A nanobody against ribosomal protein bS6

A single tryptophan sits in the sheet of bS6, a protein of the small ribosomal subunit, here from Eubacteriales. The binding site took in that ring, the neighboring strands and the adjoining loops. Every structure and binding outcome below came from computation, not measurement.

Target sequence: MNKYELVYVLSTTQGDEAVAAASEKVQALVASKGTVTNVEEWGRRKLAYEIRDEKEGFYVVVNFEAAADAPYEIDRILKINEDVLRYLLIRKDN

Starting nanobody: EVQLVESGGGVVQPGGSLRLSCVASRISFILGPVAWYRQTPGNQRDWLATISYSGFTNYADSVKGRFTVSRDNAKNTVYLQMNSLRPEDTALYYCRDEFFDYWGQGTLVTVSS

Folding the sequences together gives this model.
Amino acid sequence: MNKYELVYVLSTTQGDEAVAAASEKVQALVASKGTVTNVEEWGRRKLAYEIRDEKEGFYVVVNFEAAADAPYEIDRILKINEDVLRYLLIRKDN
Amino acid sequence: EVQLVESGGGVVQPGGSLRLSCVASRISFILGPVAWYRQTPGNQRDWLATISYSGFTNYADSVKGRFTVSRDNAKNTVYLQMNSLRPEDTALYYCRDEFFDYWGQGTLVTVSS
Repeated sequence: MNKYELVYVLSTTQGDEAVAAASEKVQALVASKGTVTNVEEWGRRKLAYEIRDEKEGFYVVVNFEAAADAPYEIDRILKINEDVLRYLLIRKDN
Repeated sequence: EVQLVESGGGVVQPGGSLRLSCVASRISFILGPVAWYRQTPGNQRDWLATISYSGFTNYADSVKGRFTVSRDNAKNTVYLQMNSLRPEDTALYYCRDEFFDYWGQGTLVTVSS
């Protein structure tokens, strides 16, 4: 089991309920591949630069534990998720 | 606009120590990983260390044991503690926001022999 940290930024253009649903789906994906140990919702923030013509995003940080192959599937699914503007997945080095 | 600002560089004797700071000026919080790099004239920037939001750290072999990266999320600041400095550590040191790919302006470290 490895420790991971996922930072993701959601599009906010469809309103608060859509953001909450999108975040729930990402967290469910992570939970399907491992054990979520912490979730920090930082909320709506200005982006450092525009992504897909959006100047704002909804930031979430998720810490989780999973087998070494979990990041591949999470990365594959998040890559095609239209609600996710940006994400980065980091493995804790031992 | 987003700006990262390094500080803490200077001139130090071999064996000495310096602590560099990296602060984001226009984002209320650095939420992603931050890395430190260094560059000597005529060369590419070399990666040194990375720290995630939650404090996961990675180091290049060349600095492991001598350099320590840390962060204070309340102050929106990332630090690089450099110990046992050598003349070959002389370089321009940059921090980089790895989530948005922004660089700071750099801070010069000179280790005089």

Numbering runs sequentially along each chain and follows no antibody scheme. Every mutation was in the nanobody and was made on the best design so far, called the reference.

1. F56I changed a CDR2 phenylalanine that lay against the target's K3, Y4, E5 and K92. In silico, it looked like a downgrade, and the starting design remained the reference. The mutant could not be placed reliably on the target, so its contacts were unknown. A branched side chain may have covered this patch less well than a flat ring.

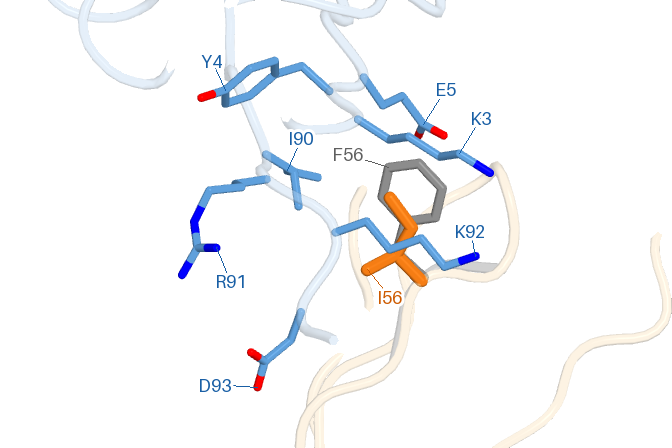
F56I, overlaid on the earlier design's pose near target K3, Y4, E5 and K92, with the old side chain gray, the new one orange and target residues blue. Dashes in these pictures mark polar contacts in a single prediction; the description keeps to bonds found in a majority of the models.

2. F99L altered a CDR3 ring that touched the target's V7, V9, R86, Y87 and L88, with a backbone hydrogen bond to R86. With leucine swapped in, predicted binding was far stronger, and this became the reference. L99 kept only V7, R86 and Y87. CDR1 also shifted: F29 moved to target A48, and I30 replaced F29 and L31 on target W42. The smaller side chain may have let the loops settle better.

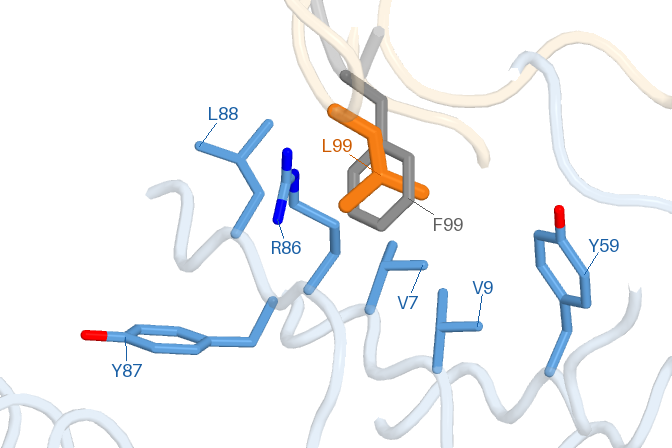
F99L beside target V7, V9, R86, Y87 and L88.

3. T57D and F100V came together. In CDR2, T57 grazed target D93, while in CDR3, F100 lay among the target's L47, A48, Y49, I51, Y59 and R86. This form was predicted to perform far worse than the reference. V100 kept the backbone hydrogen bond to Y49 but none of the packing, and CDR1 reverted to its earlier contacts. Lost ring packing was a plausible cause, though D57 also put an acid near D93.

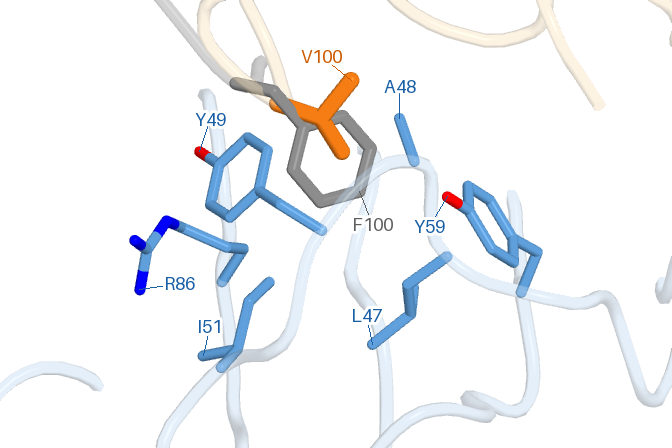
F100V among target L47, A48, Y49, I51, Y59 and R86.

4. F56D and Y102K replaced the ring on the target's K3, Y4, E5 and K92, and a CDR3 tyrosine on target A48. Computed affinity sank below that of the reference. D56 formed a salt bridge with K92 but lost its other partners, and K102 found no lasting contact. The charge pair apparently did not make up for two lost rings, whose separate costs were unclear.

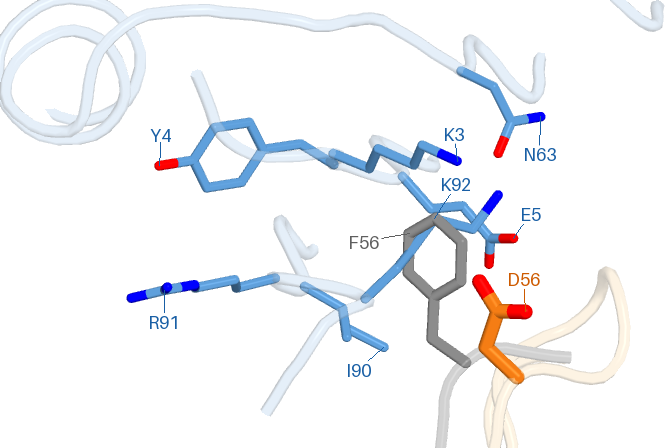
F56D near target K3, Y4, E5 and K92.

5. I30S and P33T both fell in CDR1, where I30 rested on the target's W42 and R45, and P33 on its V7, L88 and I90. The modelled interface was far poorer than the reference's. No dependable pose emerged. Both mutations brought hydroxyls to largely nonpolar surfaces, which may have been costly, but neither was tested alone.

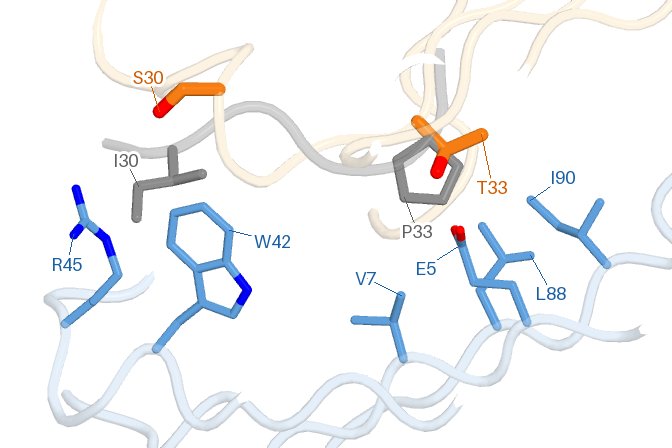
P33T and I30S with target V7, W42, R45, L88 and I90.

6. G32I added a side chain to a CDR1 glycine that only brushed target W42. In the calculation, it looked like a large step down. I32 made no consistent contact, and its neighbors rearranged, with L31 moving onto target W42 and R45 and F29 leaving target A48. The loop may have needed glycine's small size or backbone freedom.

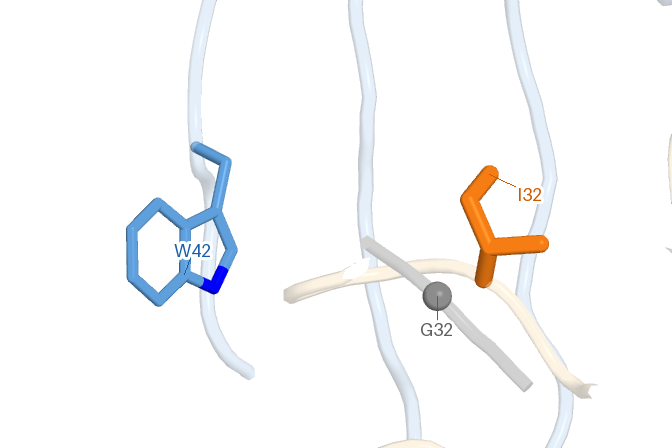
G32I beside target W42.

7. N58R lengthened a CDR2 residue that sat against target D93. With arginine in place, the nanobody was predicted to bind far more weakly. The aspartate might have seemed a natural partner, but the model gave no trustworthy pose. One possibility was that a long cation fitted poorly beside a stretch that also carries target R91 and K92.

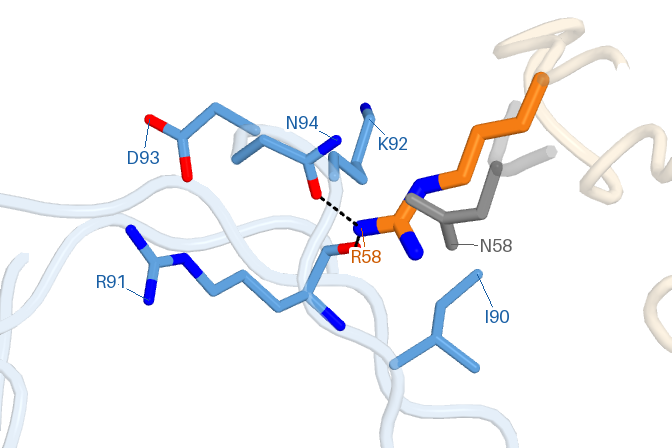
N58R near target R91, K92 and D93.

8. Y102I replaced the CDR3 tyrosine resting on target A48. This form was predicted to outperform the reference and took its place, carrying F99L along. I102 packed against target Y49 instead, while L99 lost touch with target V7. A compact hydrophobic group may have suited the Y49 ring, though the contacts explained little of the gain.

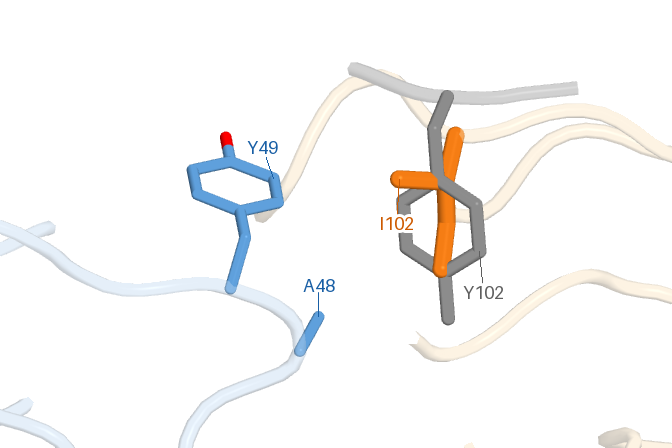
Y102I beside target A48 and Y49.

9. F56S removed the ring lying across the target's K3, Y4, E5 and K92. Expected affinity fell far below the reference's. S56 reached only K92, and elsewhere in CDR2, Y53 lost target E40 and S54 lost its hydrogen bond to target N63. Together with the isoleucine and aspartate mutants, this suggested that the broad ring helped seat the loop.

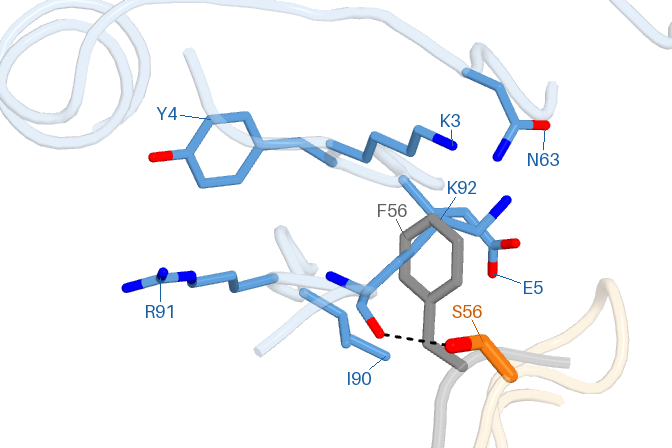
F56S near target K3, Y4, E5 and K92.

10. T57V exchanged a hydroxyl for a methyl group on the CDR2 residue that skimmed target D93. The modelled interface was about as good as before, and the reference stayed. V57 had no persistent partner. Contacts traded off elsewhere, with F29 gaining target L47 and Y53 losing target E40, so the threonine hydroxyl probably contributed little.

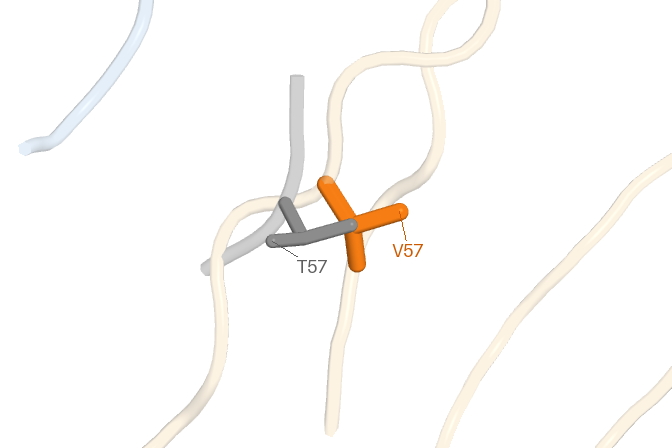
T57V, with no target residue near enough to be drawn.

11. P33L and F100M changed the proline on the target's V7, L88 and I90 and the ring among its L47, A48, Y49, I51, Y59 and R86. In silico, the pair looked like a severe downgrade. L33 touched only I90. M100 held L47, A48 and Y49 but lost the rest. Leucine may have been too long, or methionine too narrow, since both stayed hydrophobic yet covered less of the target.

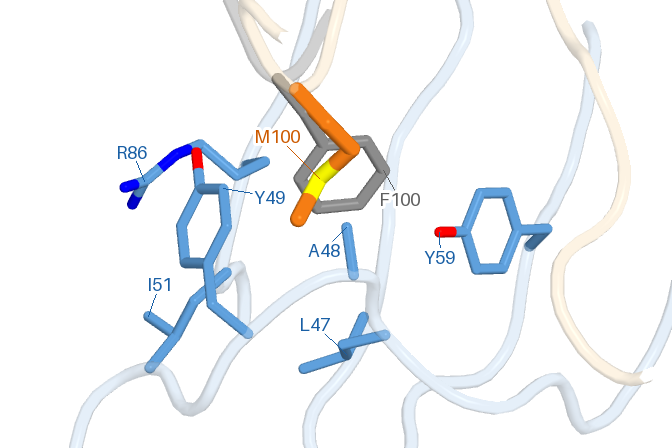
F100M among target L47, A48, Y49, I51, Y59 and R86.

12. P33V and S52G altered that same proline and a CDR2 serine that hydrogen-bonded to target E5 and touched target I90. With both swapped in, predicted binding was stronger, and this became the reference. V33 packed on L88 and I90, while G52 barely reached E5. Y53 gained target V7 and F56 gained I90, although contacts with target E40 and N63 were lost. Removing the serine may have made room for these rings, but the credit could not be divided between the two mutations.

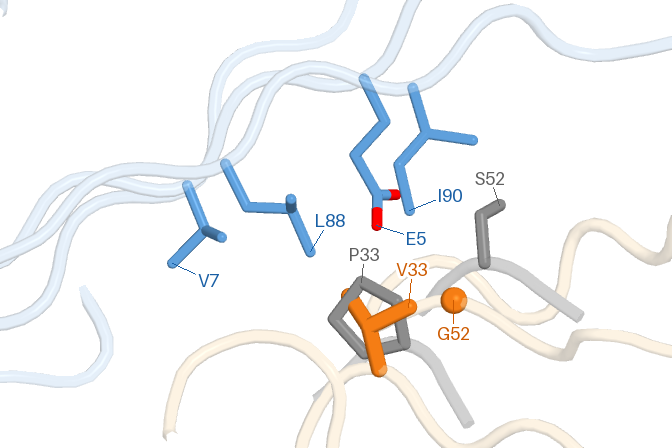
P33V and S52G beside target E5, V7, L88 and I90.

13. S54N and N58K both lay in CDR2. S54 hydrogen-bonded to target E5 through both backbone and side chain, and N58 now bonded to the backbone of target R91 and D93 while touching K92 and D93. This form was predicted to fare far worse than the reference. N54 lost the backbone bond to E5, and K58 retained only the bond to R91. Both longer side chains may have strained a close polar fit, echoing the arginine at position 58.

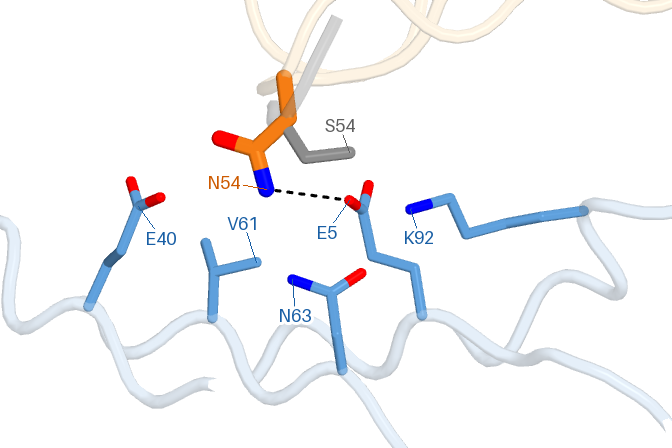
S54N near target E5, E40, V61 and N63.

14. F29L and Y53W changed a CDR1 ring on the target's L47 and A48 and a CDR2 ring on its V7, W42 and V61. Computed affinity dropped below the reference's. L29 kept only A48, whereas W53 held the tyrosine's contacts and added target Y59. However, I30 left W42, and framework V2 lost its backbone hydrogen bond with A48. Either the bulkier indole or the smaller leucine could have unsettled the fit.

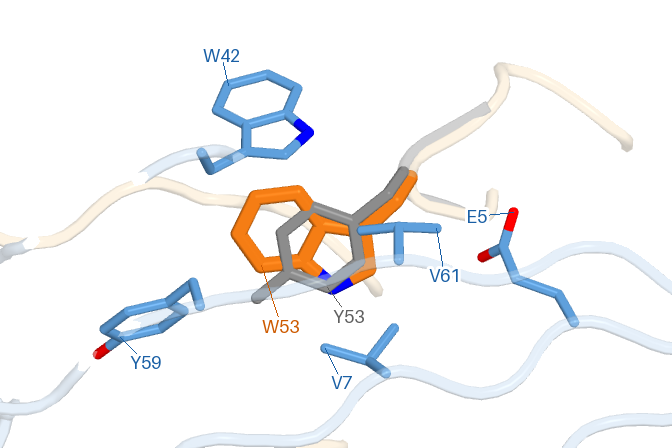
Y53W against target V7, W42, Y59 and V61.

15. Y53I and L99N replaced the tyrosine on the target's V7, W42 and V61 and the leucine on its V7, R86, Y87 and L88. The predicted interface was far worse than the reference's. The mutant had no convincing placement. Losing a ring beside W42 and putting an amide against nonpolar side chains could each have contributed.

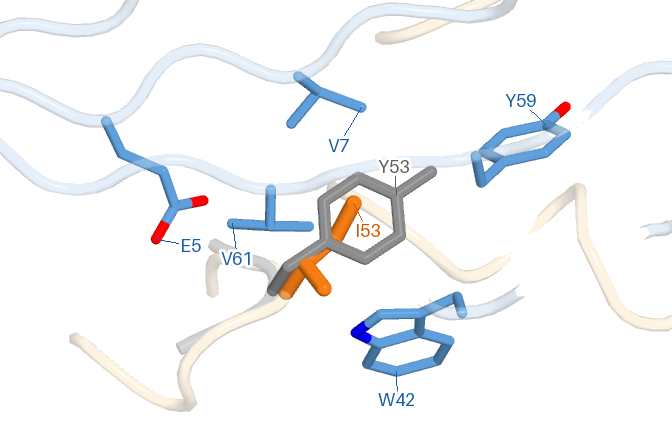
Y53I near target V7, W42, Y59 and V61.

16. S54V changed the CDR2 serine that gripped target E5 through backbone and side chain. In the model, it looked like a step down, and the reference stood. V54 lost both hydrogen bonds and leaned on target E40 instead, and V2 lost its backbone bond with target A48. A small hydroxyl probably suited E5 better than a branched hydrocarbon did.

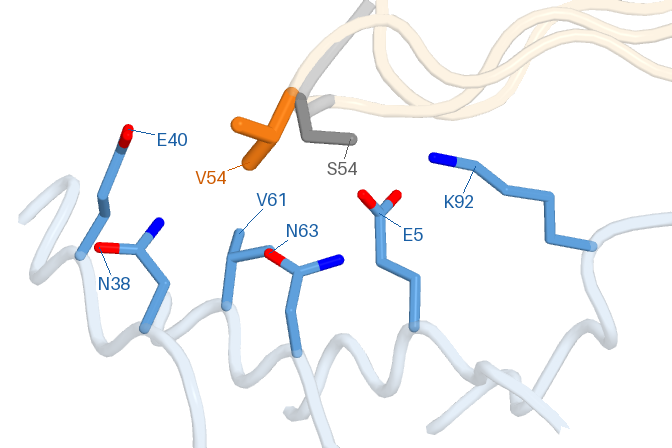
S54V near target E5, E40 and N63.

The best design was mutant 12, carrying P33V, S52G, F99L and Y102I. It had a confidently modelled interface and was predicted to bind far better than the starting nanobody.

Final sequence: EVQLVESGGGVVQPGGSLRLSCVASRISFILGVVAWYRQTPGNQRDWLATIGYSGFTNYADSVKGRFTVSRDNAKNTVYLQMNSLRPEDTALYYCRDELFDIWGQGTLVTVSS

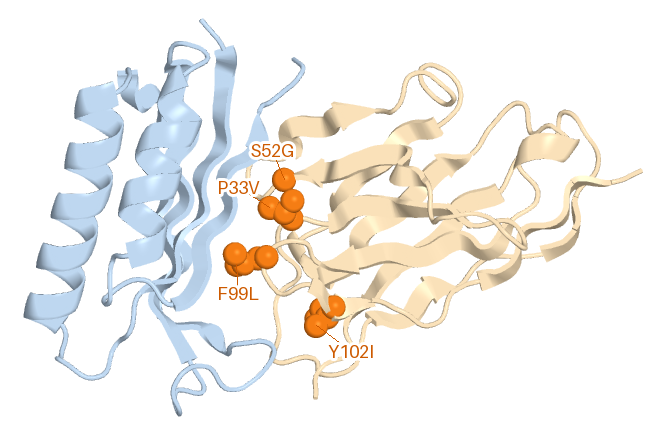
The whole final complex, with the target pale blue, the nanobody pale orange and the side chains that differ from the start as orange spheres.

For this target, the predictions favored compact hydrophobic side chains at three nanobody positions: leucine at 99 on target V7 and R86 to L88, isoleucine at 102 on target Y49, and valine at 33, paired with glycine at 52, over target L88 and I90. They favored keeping F56 across target E5, I90 and K92. F100 on target L47 to Y49 and Y59, Y53 and I30 on target W42, and F29 on target L47 and A48 also seemed worth keeping, though these were changed only in double mutants.

The preferred polar contacts came from short side chains, with S54 on target E5 and N58 on the target backbone at R91 and D93. Position 57 tolerated valine. The predictions argued against bulk at 32, long cations at 58, polar replacements in the hydrophobic contacts, and giving up a well-seated ring for a possible salt bridge.